The chemical problem at this site was how to cover exposed hydrocarbon while accommodating the charges and amides around it. The target, a HigA family addiction module antidote protein from an Omnitrophica bacterium, offered leucines, an isoleucine and a proline on its helices and an adjoining loop, with glutamates, lysine and asparagine close by.

Target sequence: MNEKMHPGELLLEELLERGYIPNDFAEQFGLDPQVVLDLCKKESSIDSDLADKLAASLGTSSALWMNLQKSFDEKRMPGDIGC

Starting binder, a helical miniprotein of 85 residues: HKRIEEIIEVLEILVKEAKSETTAIYYMFILYRISRMSRSERRMEKIVRLARRLAERFKDDGILNSILRKMEKALREFRERERQQ

Backbone model:
Amino acid sequence: MNEKMHPGELLLEELLERGYIPNDFAEQFGLDPQVVLDLCKKESSIDSDLADKLAASLGTSSALWMNLQKSFDEKRMPGDIGC
Amino acid sequence: HKRIEEIIEVLEILVKEAKSETTAIYYMFILYRISRMSRSERRMEKIVRLARRLAERFKDDGILNSILRKMEKALREFRERERQQ
């Protein structure tokens, strides 16, 4: 697993592989389309509530998403203030 | 397959008129989906060319470039499978 991967990169890859247009994905699984797009752009982070929703939608564990977010945050921590 | 060609012609126009990153990403996902549904190298090449034009208009967007690279990889893999058969 690439520890430098933003969780939004995995989300984008999963949507592409499954053939889901982001708005269709969000509509089908009760997600906010803007939240999905912001995450795919690596402009937002995943919290536990979003991780649960993504896990349910994609058939993964919530821990997968939370661990990716934590790994990404740990990479940025020493002096990177990307909020 | 004729409907796919008509969709591509419409997308050619829409790609030129895309004014926002969000719209461009939406069109890129459609192009990706159609490319994956194609079983024709020639059609995949046409779709990839449209995707490249779209990505070039929004050079700062990592999503568009990432999708384009995946489409190009899929085309290369399709060609390799054809040669091995």

The starting binder met the target with its second and fourth helices. Each trial made one swap in the current lead, the best design up to that point. All structures here, and all gains, losses and ties, were estimated by computation rather than measured.

The first trial was F29A. In the binder's second helix, F29 lay against the target's L12, L15, L16, Y20, I21 and P22. Predicted affinity class for F29A: compromised. The variant could not be placed on the target with confidence. A methyl group probably left bare much of the nonpolar patch that the ring had covered.

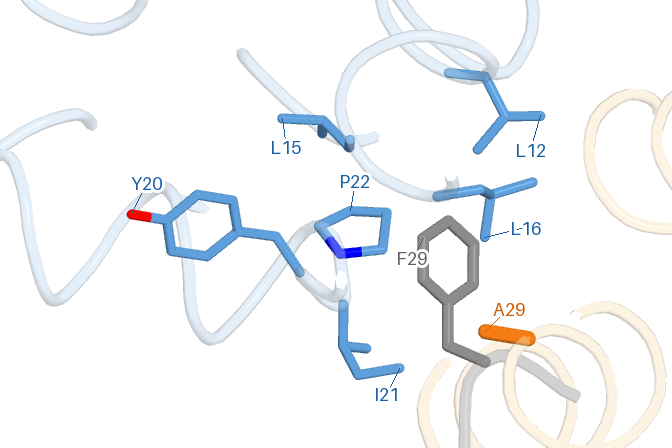
Binder swap F29A near target L12, L15, L16, Y20, I21 and P22, with the old side chain gray, the new one orange and target residues blue. Each close-up shows one of several predicted models, with close polar atoms joined by dashes; only those that persist from model to model count as bonds in the text.

Next came I30T, at a neighboring binder residue that only grazed the target's I21. With I30T in place, predicted binding stayed level. The threonine kept no consistent contact with the target, and the binder's R36 lost its salt bridge to target E17. Neither contact seemed to count for much, and the starting design remained the lead.

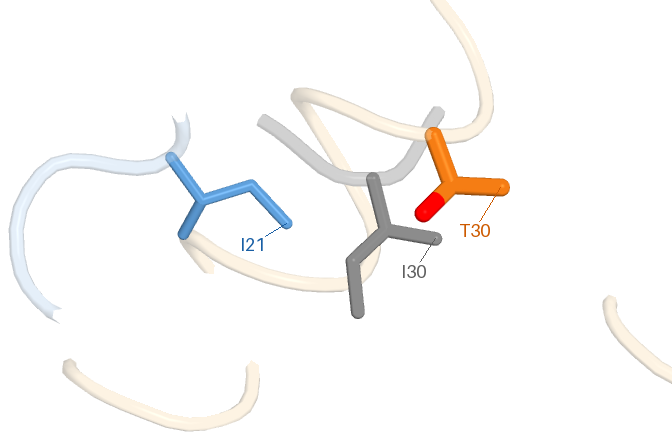
Binder swap I30T beside target I21.

R33K exchanged one positive side chain for another where the binder brushed G19 in the target's loop. The binder bearing R33K performed like the current lead in predicted affinity. Lysine brushed G19 just as lightly, while binder R69 came near the like charge of target K42. So faint a contact apparently had no special need for arginine. The swap was not kept.

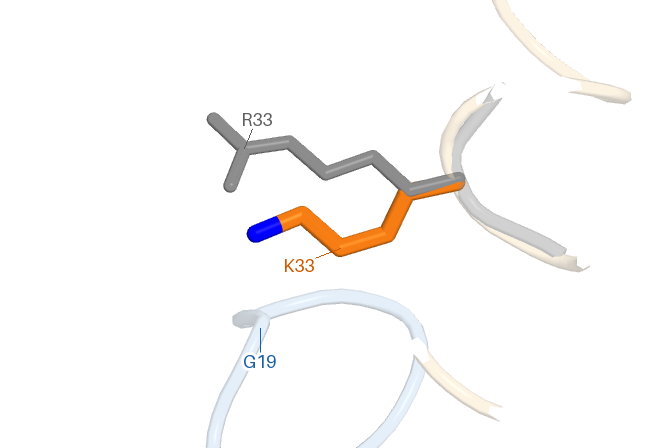
Binder swap R33K beside target G19, with the old binder laid onto the new pose.

F29W put a larger aromatic ring in place of the phenylalanine that covered the target's leucines and loop. Predicted affinity class for F29W: compromised. No reliable arrangement of the complex emerged. Tryptophan offers more surface to bury, but its fused rings may have been too broad for the space, so aromatic character alone did not appear sufficient.

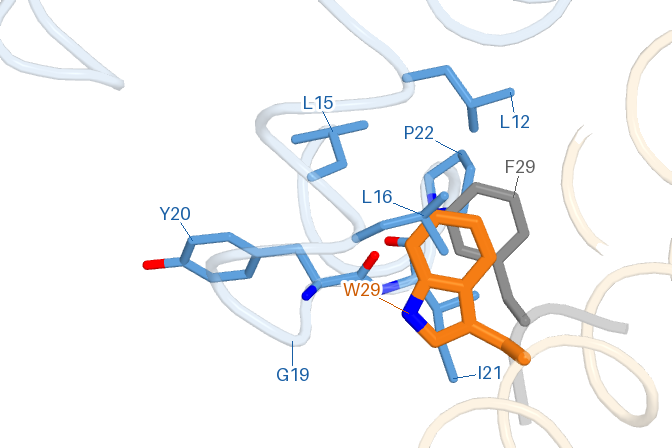
Binder swap F29W among target L12, L15, L16, G19, Y20, I21 and P22.

E21D shortened a glutamate in the binder's second helix that rested against target K41 and formed a salt bridge with it. With E21D in place, predicted binding fell. The binder's position became uncertain. Aspartate kept the charge, but may have lacked the reach to pair with the lysine from this spot, and it is also less favorable within a helix.

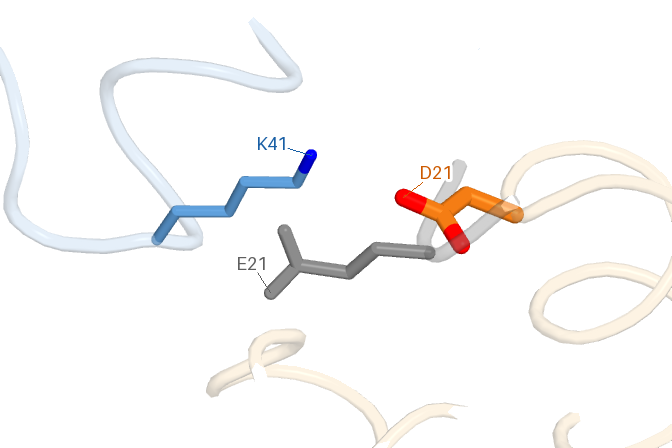
Binder swap E21D beside target K41.

E21R reversed the charge of that same partner of target K41. The binder bearing E21R underperformed the current lead in predicted affinity, and it too lacked a dependable binding geometry. Arginine would have faced the lysine with a like charge. Together, the two swaps suggested that both length and charge mattered here in the starting design.

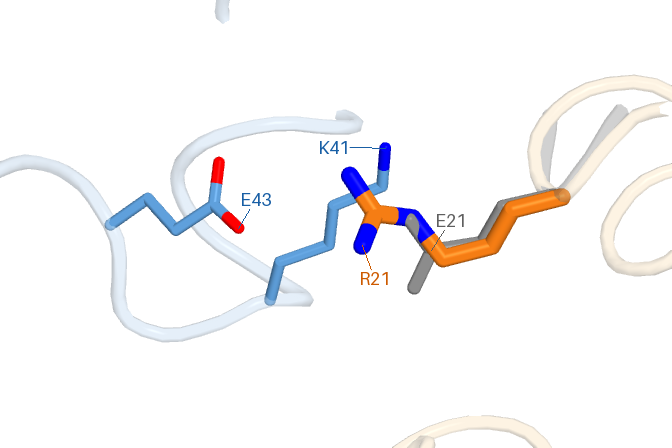
Binder swap E21R near target K41 and E43, with the variant laid onto the earlier design's pose.

F29V replaced the binder's ring over target L12, L15, L16 and the loop with a short, branched side chain. Predicted affinity class for F29V: compromised. The modelled complex was too uncertain to yield contacts. Valine is hydrophobic, but probably could not span the patch, and branching next to the backbone tends to suit helices poorly.

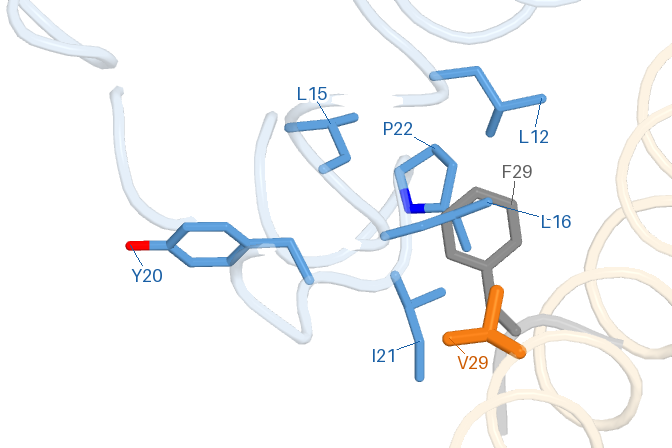
Binder swap F29V among target L12, L15, L16, Y20, I21 and P22.

Y32L moved one turn along the binder's helix, to a tyrosine that leaned on target L16. With Y32L in place, predicted binding dropped. There was no trustworthy placement for this variant. The flat ring may have covered L16, or supported the binder's own fold, in a way leucine could not, but one substitution could not separate those explanations.

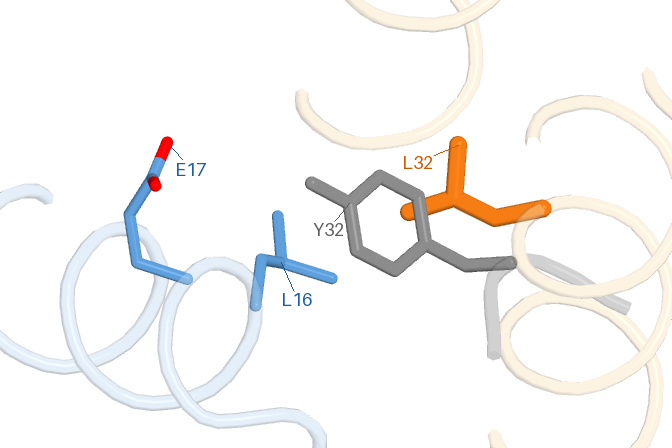
Binder swap Y32L near target L16 and E17.

Y26T put a small polar residue in place of a tyrosine in the binder's second helix that touched target I21 and N23. The binder bearing Y26T outperformed the current lead in predicted affinity and took its place. Threonine still met I21 but no longer reached N23. A lost contact did not explain the gain, though the bulky ring may have been an awkward fit beside the target's loop.

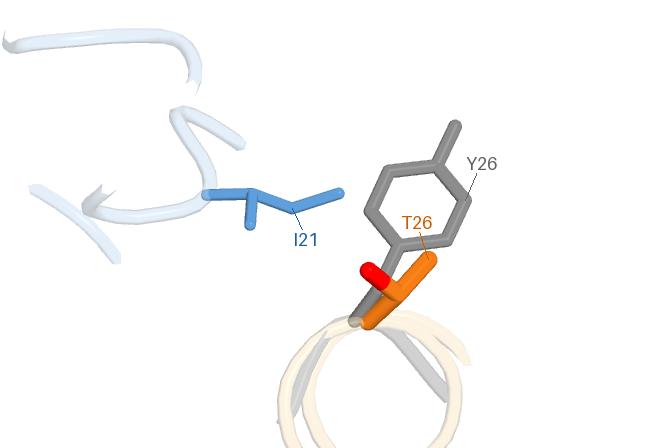
Binder swap Y26T beside target I21, with the old binder laid onto the new pose.

T26N then changed the binder's new threonine, whose only partner was target I21. Predicted affinity class for T26N: improved. Asparagine lay against target I21 and N23 and hydrogen-bonded to both the backbone and the side chain of N23. Nearby, binder T22 gained contact with target L37, and binder I25 shifted from target P22 to L37 and K41, while binder F29 lost touch with target Y20. A compact amide can both donate and accept hydrogen bonds, which probably suited this polar edge better than either earlier residue. This design became the current lead.

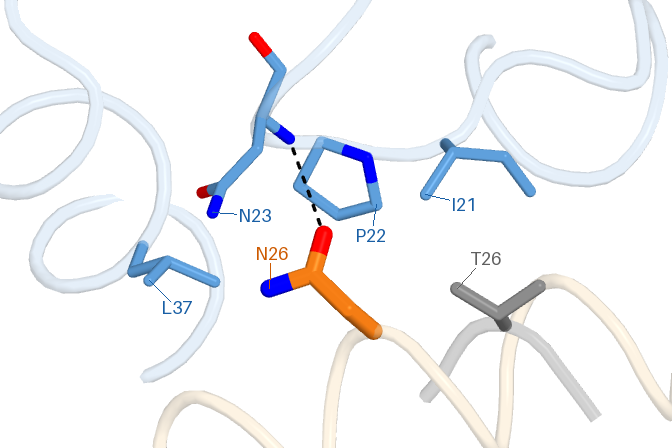
Binder swap T26N near target I21, P22, N23 and L37.

F29V was tried again, now alongside binder N26, where the phenylalanine touched target L12, L15, L16, I21 and P22. With F29V in place, predicted binding fell sharply. Once more the binder had no well-defined seat on the target. The hydrogen bonds available at position 26 apparently could not make up for poorer coverage of the nonpolar patch.

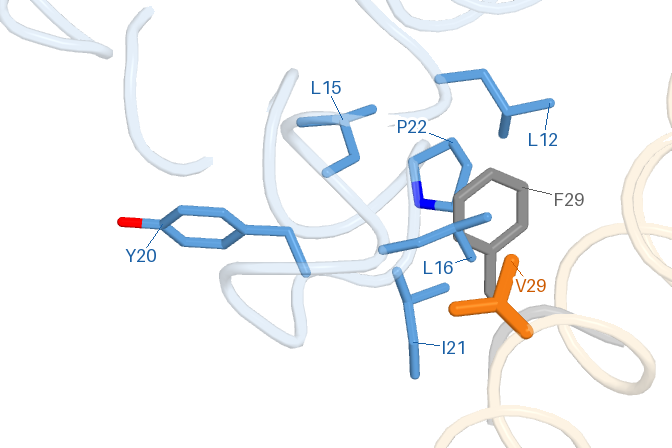
Binder swap F29V, in the N26 background, among target L12, L15, L16, Y20, I21 and P22.

T22D introduced a negative charge early in the binder's second helix, where threonine rested on target L37. The binder bearing T22D outperformed the current lead in predicted affinity and was carried forward. Aspartate kept the L37 contact, hydrogen-bonded to target Q34 and formed a salt bridge with target K41. Binder E21 lost its own bridge to that lysine, and binder N26 gained contact with target P22. Position 22 seemed the better place for the lysine's partner, perhaps because one short acid could also engage the glutamine from there.

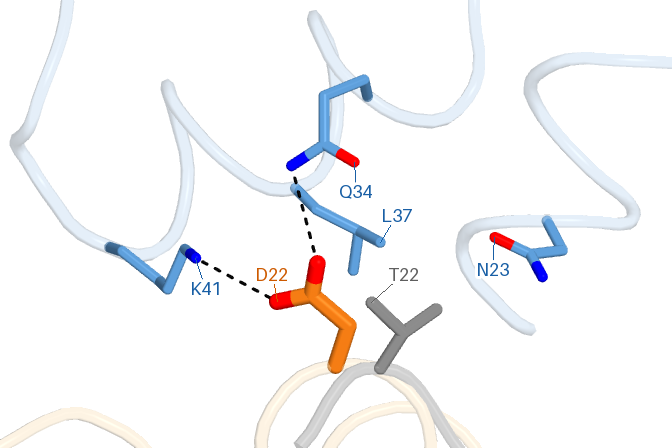
Binder swap T22D near target N23, Q34, L37 and K41.

F29A was repeated with binder D22 and N26 both present, removing the ring from target L12, L15, L16, I21 and P22. Predicted affinity class for F29A: severely compromised. Alanine retained only the I21 contact. Binder E21 came to rest against target K41, and binder D22 sat close to the like charge of target D38. Uncovering the leucines was the likely main cost, possibly compounded by repulsion between the acids.

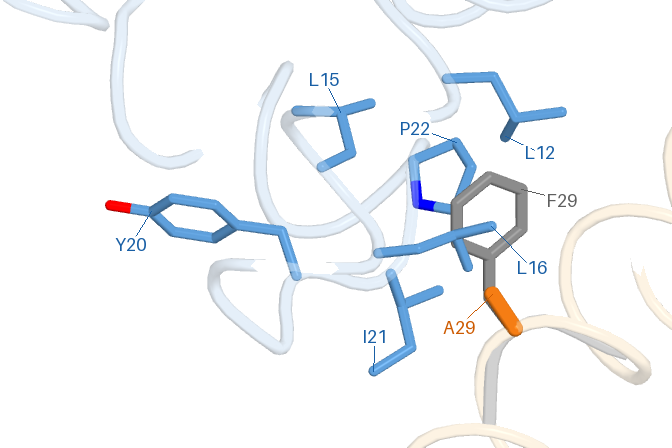
Binder swap F29A, in the D22/N26 background, among target L12, L15, L16, Y20, I21 and P22.

F29L offered the same target patch a sizeable aliphatic side chain instead of the binder's phenyl ring. With F29L in place, predicted binding fell steeply, and the complex could not be modelled with any certainty. Leucine is strongly hydrophobic and comfortable in helices, so the result pointed to a need for phenylalanine's particular length and flat shape.

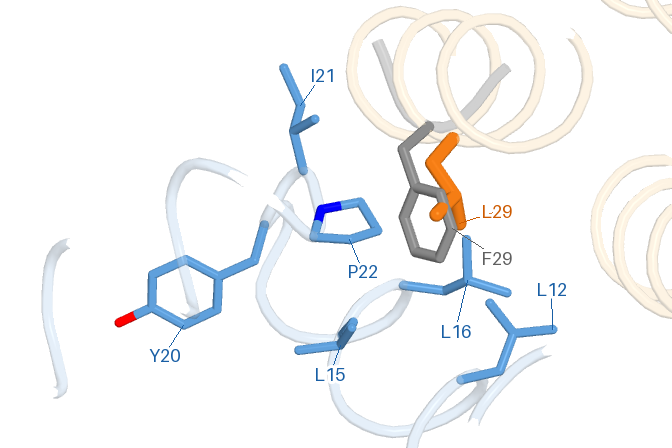
Binder swap F29L among target L12, L15, L16, Y20, I21 and P22.

F29R put a long, charged side chain where the binder's ring met the target's leucines, I21 and P22. The binder bearing F29R fell far short of the current lead in predicted affinity. No credible bound arrangement was found. Arginine had the reach, but burying its charge among hydrocarbon side chains would probably have meant shedding water with little in return.

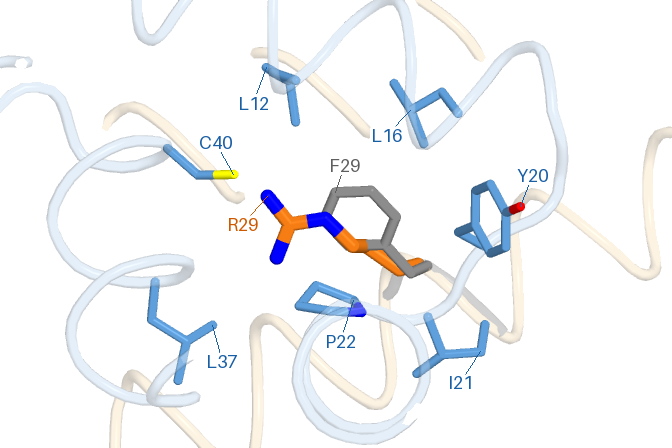
Binder swap F29R near target L12, L16, Y20, I21, P22, L37 and C40, with the variant laid onto the earlier design's pose.

I25W enlarged the binder's isoleucine that sat against target L37 and K41. Predicted affinity class for I25W: severely compromised. The way this variant would dock remained unresolved. Tryptophan may have wedged the helices apart, which could also have disturbed the polar contacts of binder D22 and N26 on either side.

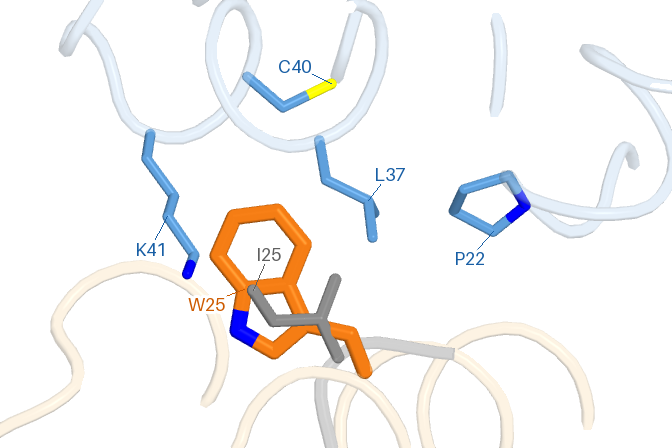
Binder swap I25W near target P22, L37, C40 and K41.

The best design overall carried T22D/Y26N, with position 26 reached by way of threonine. Its predicted binding was far better than that of the starting design, and its interface was modelled with confidence.

Final binder sequence: HKRIEEIIEVLEILVKEAKSEDTAINYMFILYRISRMSRSERRMEKIVRLARRLAERFKDDGILNSILRKMEKALREFRERERQQ

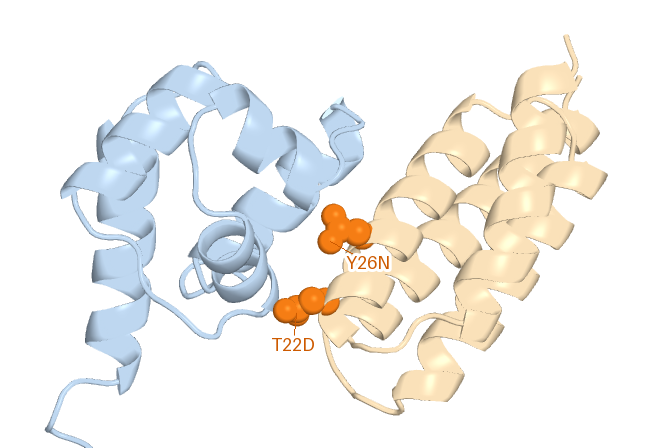
The whole final complex, with the target pale blue, the binder pale orange and the side chains that differ from the start as orange spheres.

The predictions favored a fitted hydrophobic center bordered by short polar side chains. At the center, binder position 29 called for phenylalanine over target L12, L15, L16, I21 and P22. Around it, the binder's tyrosine at 32 covered target L16 and its isoleucine at 25 met target L37 and K41. At the border, the preferred binder residues were asparagine at 26, hydrogen-bonding to target N23, and aspartate at 22, engaging target Q34 and K41.

Binder positions 30 and 33 tolerated the swaps tried. Other contacts went untested: binder R36 hydrogen-bonded to the backbone of target L16 and E17, binder I63 and I67 together covered target L12, L16 and C40, and binder K70 paired with target E13. The predictions argued against smaller, larger or charged replacements at binder position 29, tryptophan at 25, leucine at 32 and, at least in the starting design, a shorter acid or a positive charge at 21.